Designing a minibinder against a bacterial ABM domain-containing protein

The target is an ABM domain-containing protein from Bacteria.

Target sequence: MVEVIFTFEVEKEKQEEFLNFVKAGTKPWWESHGCLGYNIWQATGENAFMKRMEFPDLATMEKVMPANEKDPECRALIDKFESYTINISRKPYIKMT

Starting minibinder sequence: MSRRSRLAERILRVLREVGVPEDVVEAFREALSSPEVSLEELEASAERLERAPPESRGGLAVALWTAFVARGVGSEEVLERLMRGHLEQ

Folding the sequences together gives this model.
């Protein structure tokens, strides 16, 4: 199991629109294109968020993410996603247990 | 009927099957008629929608329109209406 973890902020005024877009578009798209799970958490009482994208293993993540990122639909979803975010960072983690 | 029109109708049929409101379906028709959307793109989109499980098709429609907005072929207003309809299902 590999999890790619993103951390970022979304201004309060944009959070509802952002989450609607993710729930309607970005999450379903990724989950139908090789991502086992695509979920977002908000830090309680903050504008800070964490996104987790799950893949079966590192090899799958390394094939799927670059291929999807070239897909014009995925590219458009990523660009719109990032337009809502501030200070986005990304880090992959391998499940050790 | 032209190849473009046949490909467009395949896409629109799937949209209607998933419950997309007719005013949004007509917005898709207008965008799909744009020469900026190639016949190859139309064919790929039609196949993607038709092959997808029914439960995935709403999200694919949102993704397709998001791509149209990014290219200036679709409107943000229609995207909002499409997303609202999808989330209410």
């Amino acid at each position: 199991m590999v999890e790619v973890i993103f951390t970022f902020e979304v201004e309060k005024e944009k959070q509802e629109e952002f989450l609607n877009f993710v729930k309607a578009g970005t999450k379903p798209w990724w989950e139908s294109h090789g991502c086992l799970g695509y979920n977002i958490w908000q830090a309680t009482g903050e504008n800070a968020f964490m996104k987790r994208m799950e893949f079966p293993d590192l090899a799958t993540m390394e094939k799927v993410m670059p291929a999807n990122e070239k897909d014009p639909e995925c590219r458009a979803l990523i660009d719109k996603f990032e337009s809502y975010t501030i200070n986005i960072s990304r880090k992959p983690y391998i499940k050790m247990t | 009927m032209s190849r473009r029109s046949r490909l467009a109708e395949r896409i629109l049929r799937v949209l209607r099957e998933v419950g997309v409101p007719e005013d949004v379906v007509e917005a898709f028709r207008e965008a799909l008629s744009s020469p900026e959307v190639s016949l190859e793109e139309l064919e790929a989109s039609a196949e993607r929608l038709e092959r997808a499980p029914p439960e995935s098709r709403g999200g694919l429609a949102v993704a397709l329109w998001t791509a149209f907005v990014a290219r200036g072929v679709g409107s943000e207003e229609v995207l909002e209406r499409l997303m609202r309809g999808h989330l209410e299902q």

Every structure here is a computed model, and every verdict on binding comes from a predicted interface score, not a laboratory measurement.

1. The first mutant carries L87Y, near the end of the binder's helix 5. It ranks lower than the parent, the best design so far, which at this point is the starting design. In the parent, the binder's L87 sits against the target's N20, K23 and A24. Y87 keeps only a slight touch on N20, and the nearby binder residue H86 loses its side-chain hydrogen bond to the backbone of A24. Tyrosine is bulkier and more polar than leucine, which probably suits this greasy contact less well.

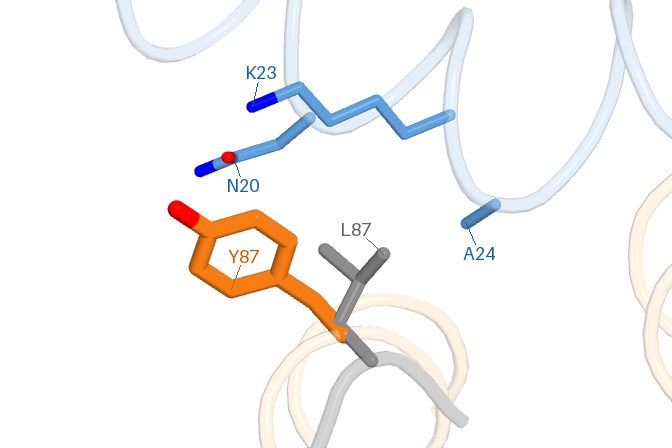
The L87Y substitution, with the old side chain in gray, the new one in orange and target residues N20, K23 and A24 in blue. Throughout, dashed lines are the polar contacts of just the one model drawn; some don't hold up in repeat predictions, and the text doesn't count them.

2. Next comes A67R, in the middle of helix 4. The substitution is predicted to be strongly damaging, so the parent stays the starting design. A67 lightly touches the target's P72, E73 and A76. R67 makes fuller contact with P72 and A76, but no longer touches E73. More contact does not mean better predicted binding here; a long, charged side chain is probably a poor fit where a tiny one sat.

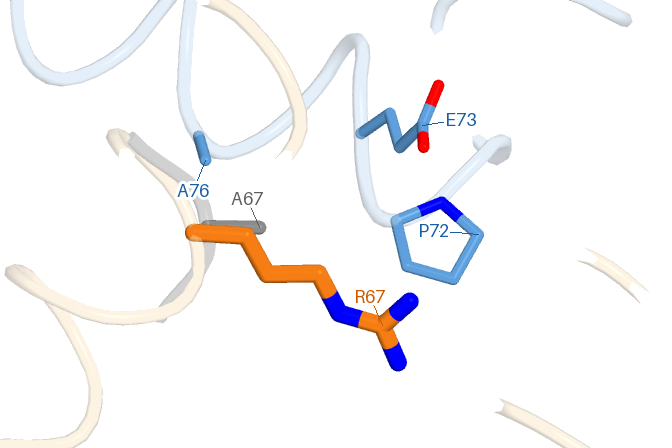
The A67R substitution beside target residues P72, E73 and A76.

3. T66S trims a single methyl group from a helix 4 residue. Computed binding goes down sharply, and the parent is unchanged. T66 rests against the target's F21, A76, L77 and K80, whereas S66 only grazes the first three and loses K80. Elsewhere, the binder's S56 gains a hydrogen bond to S32 and L64 gains contact with E73, yet neither makes up the difference. The lost methyl group likely matters because it is the nonpolar part of threonine.

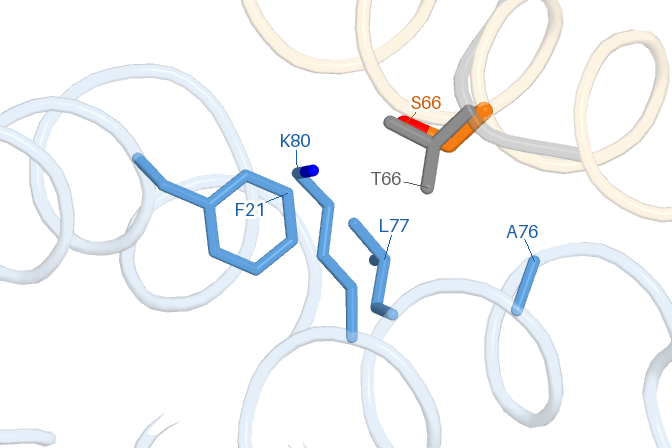
The T66S substitution, with target residues F21, A76, L77 and K80.

4. L60T changes a residue near the start of helix 4. The mutant is a much poorer predicted binder, and the parent stands. L60 lightly touches the target's W29, S32, H33 and E73; T60 keeps only W29 and E73. Threonine is smaller and more polar than leucine, so a loss of nonpolar bulk may contribute, though such light contacts hardly account for so large a drop.

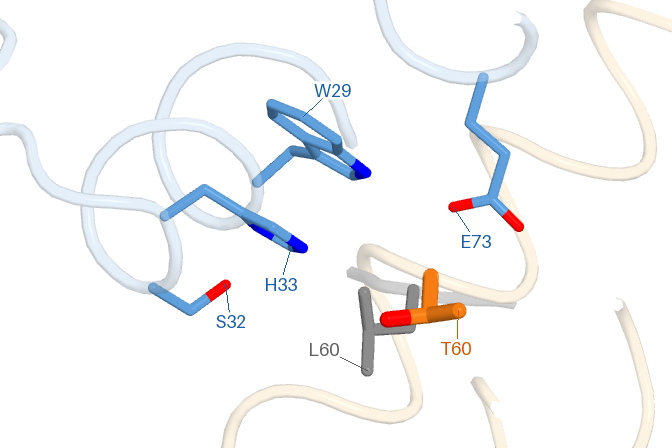
The L60T substitution near target residues W29, S32, H33 and E73.

5. At the same position, L60V keeps the side chain nonpolar but makes it smaller. It too is expected to hurt badly, leaving the parent as it was. V60 still lightly touches W29, H33 and E73, losing only S32, while the binder's R48 gains contact with E73. Since valine is as greasy as threonine is not, polarity alone cannot explain both results; reduced size is the likelier common thread.

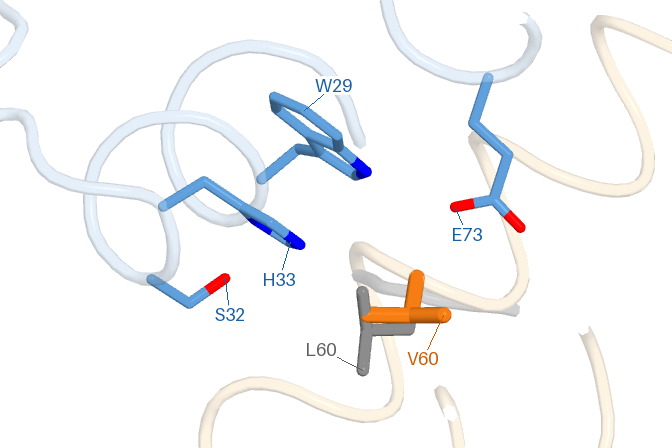
The L60V substitution near target residues W29, S32, H33 and E73.

6. V62W puts a large aromatic ring in helix 4. Computed binding falls steeply, and the substitution is not carried forward. In the parent, V62 nestles against the target's A24 and G25, two very small residues. The model of W62 is too uncertain to read contacts from, so the explanation must stay tentative: tryptophan is probably too big for the space valine fills.

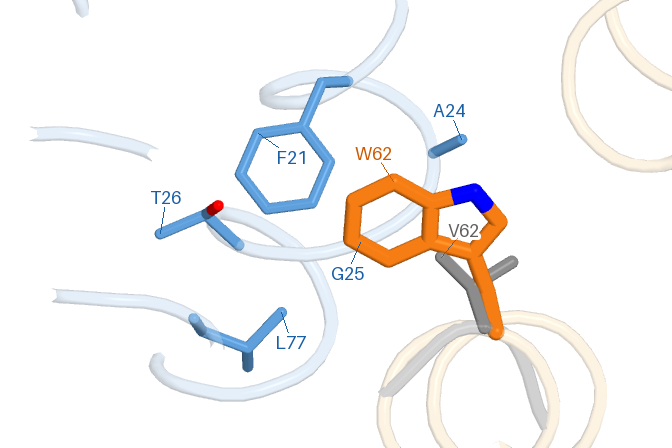
The V62W substitution laid onto the parent's pose, with target residues F21, A24, G25, T26 and L77.

7. E76K reverses a charge on helix 5. The mutant ranks far lower, and the parent remains in place. E76 forms a salt bridge with the target's K80, pairing a negative charge with a positive one. K76 would bring two positive charges together, which should repel each other. Its complex is not modelled reliably, so the new contacts cannot be described.

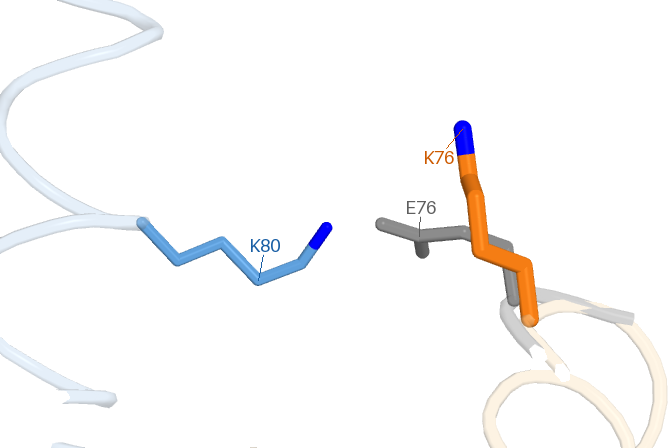
The E76K substitution facing target residue K80.

8. G59I replaces a residue with no side chain, at the start of helix 4, with a bulky one. It is predicted to be severely damaging, and the parent does not change. G59 lightly touches the target's A24, G25 and P28. No dependable pose emerges for I59, but the added bulk probably has little room where glycine sat close to the target.

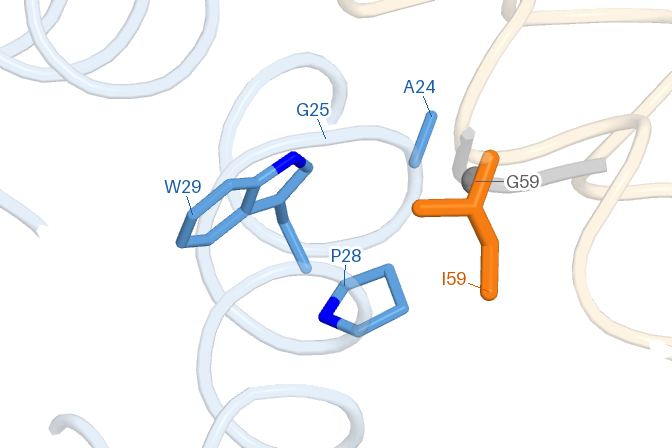
The G59I substitution near target residues A24, G25, P28 and W29.

9. A67V returns to the position tried as arginine, this time adding a small nonpolar side chain. The mutant is a better predicted binder and becomes the new parent. A67's light touches on P72, E73 and A76 give way to firmer contact with E73 and A76. H86 loses its hydrogen bond to the backbone of A24, but the prediction improves regardless. Valine likely helps by adding nonpolar surface without arginine's length or charge.

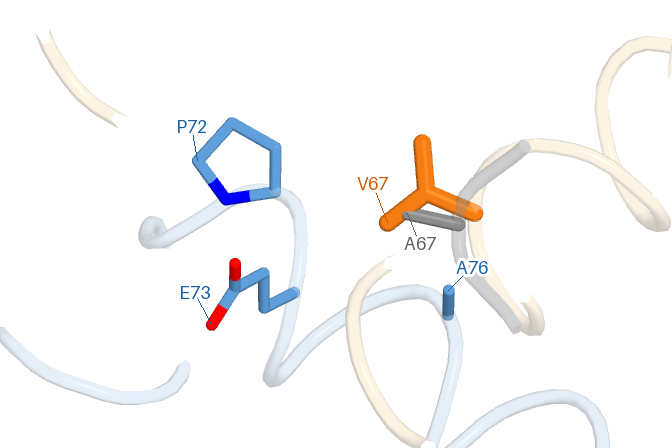
The A67V substitution beside target residues P72, E73 and A76.

10. L60N, tested on the parent that now carries A67V, swaps leucine for a polar residue of similar size. Computed binding goes down, so the substitution is dropped. N60 lightly touches W29, H33 and E73 as leucine did, and adds S32, while R48 gains contact with E73. The contacts therefore do not explain the loss. Asparagine's polarity is a possible cause, as this side chain is not much smaller than leucine's.

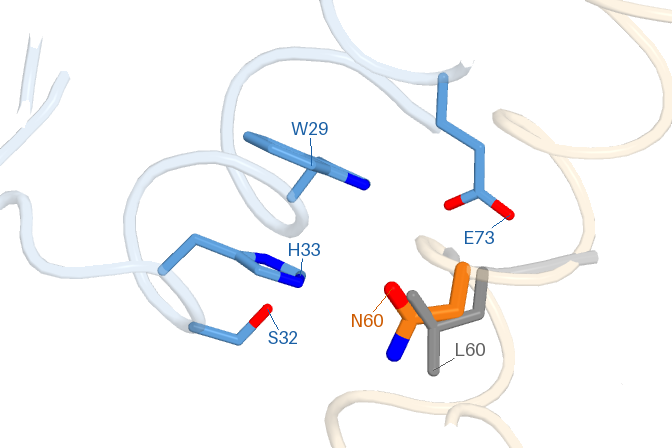
The L60N substitution near target residues W29, S32, H33 and E73.

11. A70S adds a hydroxyl group to helix 4, one turn on from V67. It is predicted to be tolerated, with essentially no change, and the parent is kept. A70 has no lasting contact with the target, and S70 manages only a faint one with A76. A small change at a spot that does so little at the interface would be expected to matter little.

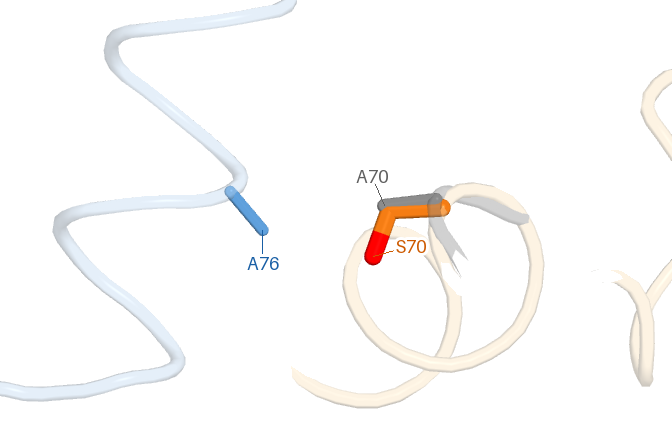
The A70S substitution near target residue A76.

12. A63L enlarges a helix 4 side chain that already faces the target. The mutant is a far poorer predicted binder, and the parent holds. A63 and L63 both rest against W29, E73 and L77, so the direct contacts look alike. The losses are around it: R48 gives up its salt bridge with D71, V62 its contact with G25, and T66 its contact with K80. The extra bulk probably disturbs these neighbors.

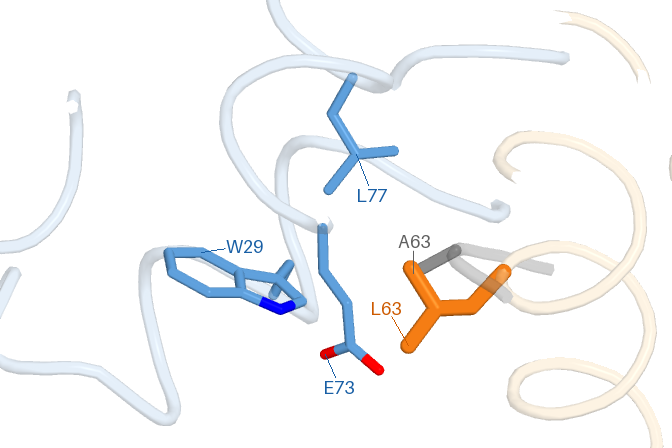
The A63L substitution against target residues W29, E73 and L77.

13. R84D swaps a positive charge for a negative one on helix 5. The predicted ranking barely moves, and the parent stays. R84 only brushes the target's N20, and D84 has no steady contact at all. H86 regains its hydrogen bond to the backbone of A24, yet without a visible benefit. This position appears to lie at the margin of the interface, where even a charge reversal costs little.

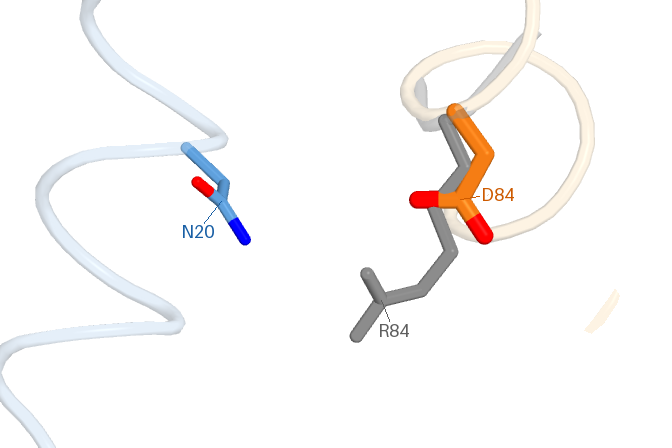
The R84D substitution near target residue N20.

14. V62H places a polar ring where valine meets A24 and G25. It is expected to hurt severely, and the parent is retained. The model gives no trustworthy placement for H62, so its contacts remain unknown. Histidine is both larger and more polar than valine, and either property could count against it here.

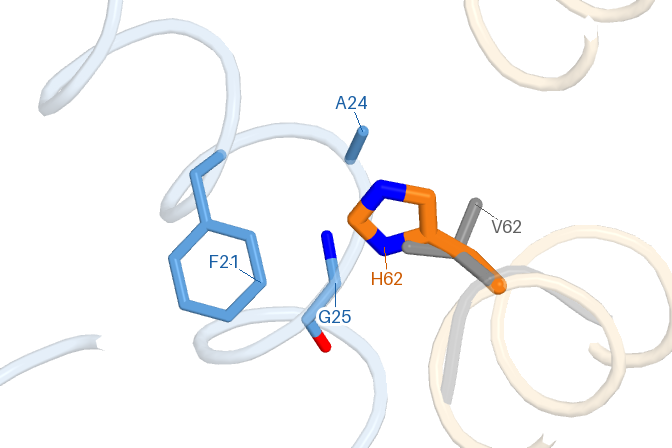
The V62H substitution laid onto the parent's pose, with target residues F21, A24 and G25.

15. V62I is a gentler test of the same position, adding just one carbon. This mutant also ranks lower, though the drop is less severe than with tryptophan or histidine, and the parent is unchanged. I62 keeps its contact with A24 but loses the one with G25. As isoleucine is just as nonpolar as valine, size is the likely problem.

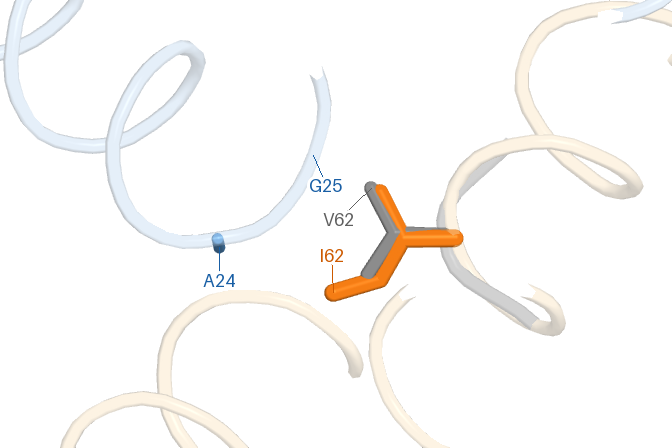
The V62I substitution against target residues A24 and G25.

16. L79F brings an aromatic ring to helix 5. The substitution is predicted to be damaging, and the parent remains. L79 rests against the target's K80; F79 keeps that contact and adds F21. At the same time, the binder's T66 loses its own contact with F21. The larger ring may gain its new contact at a neighbor's expense.

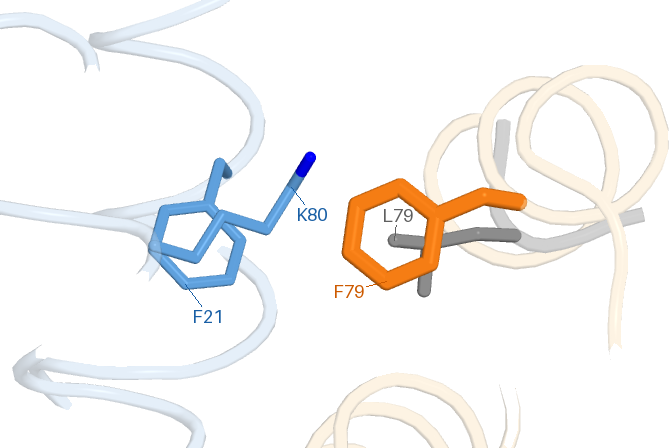
The L79F substitution beside target residues F21 and K80.

17. E80H removes a negative charge from helix 5. Computed binding is about level with the parent, which is kept. E80 has no steady contact with the target, and H80 only skims E17. The binder's M83 picks up contact with N20, again with no clear gain. The position seems too peripheral for its chemistry to weigh much.

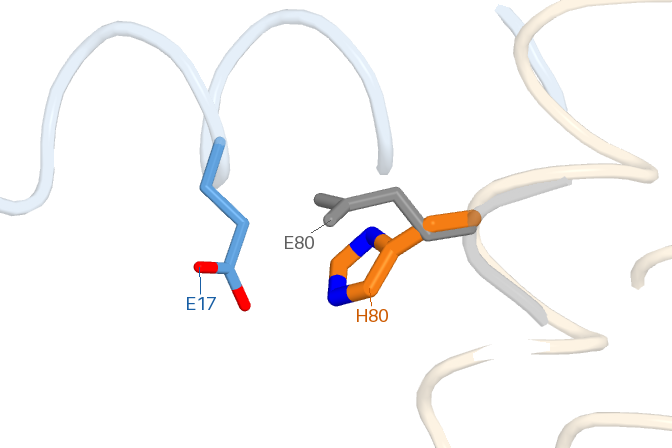
The E80H substitution near target residue E17.

18. V62K tries a long, positively charged side chain at position 62. Computed binding drops heavily, and the parent stays put. Valine's contacts with A24 and G25 have no reliable counterpart in the K62 model. A charged group is probably poorly matched to this small, nonpolar patch, and lysine's length adds to the difficulty.

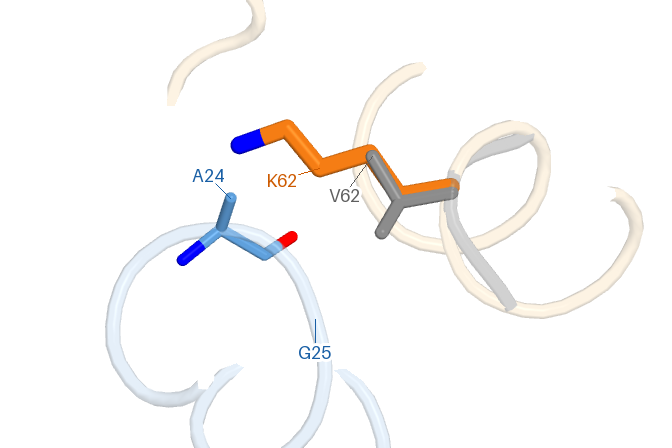
The V62K substitution laid onto the parent's pose, with target residues A24 and G25.

19. H86K exchanges histidine for lysine near the end of helix 5. The substitution is predicted to be advantageous, and the mutant replaces the parent. Both H86 and K86 rest against the target's A24, so the listed contacts do not explain the gain. The parent had already lost the histidine's hydrogen bond to A24 when A67V came in, so lysine gives up no such bond.

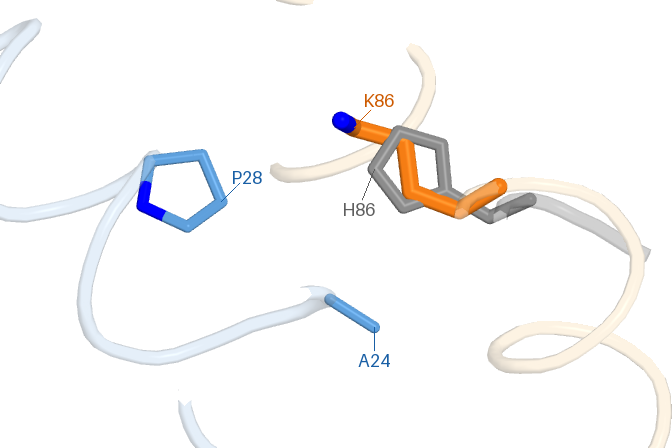
The H86K substitution near target residues A24 and P28.

The best design overall is therefore the starting minibinder with A67V+H86K, and it ranks higher than the start.

Final minibinder sequence: MSRRSRLAERILRVLREVGVPEDVVEAFREALSSPEVSLEELEASAERLERAPPESRGGLAVALWTVFVARGVGSEEVLERLMRGKLEQ

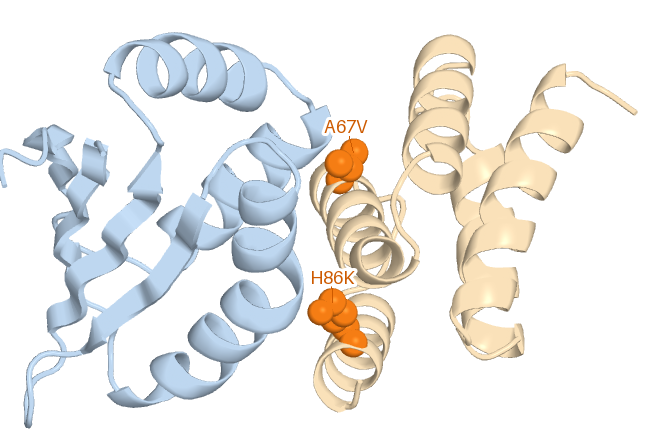
The whole final complex, with the target in pale blue, the binder in pale orange and the changed side chains as orange spheres.

What does this target want from a binder? The predictions favor a snug, mostly nonpolar helix 4. Position 62 wants valine: every replacement tried is larger, and every one ranks lower. Positions 59 and 63 favor glycine and alanine over the one bulkier residue tested at each. Position 66 favors threonine over serine, and position 67 prefers valine to alanine, with arginine a poor choice. Position 60 favors leucine over smaller or polar replacements, though its light contacts leave the reason unclear.

On helix 5, a negative charge at position 76 suits the target's K80, and a positive one should be avoided. Leucine is favored over the single aromatic tried at each of positions 79 and 87. Lysine is preferred to histidine at position 86, for reasons the contacts do not show. R48, which pairs with the target's D71 and E73, and M83, which meets F21 and A24, also belong to the modelled interface, but neither was varied, so their importance is untested. Positions 70, 80 and 84 tolerate the changes tried and look like freer places to adjust other properties.

The broader lesson is to match size and charge to each spot, not to count contacts: several mutants gain a contact and still rank lower.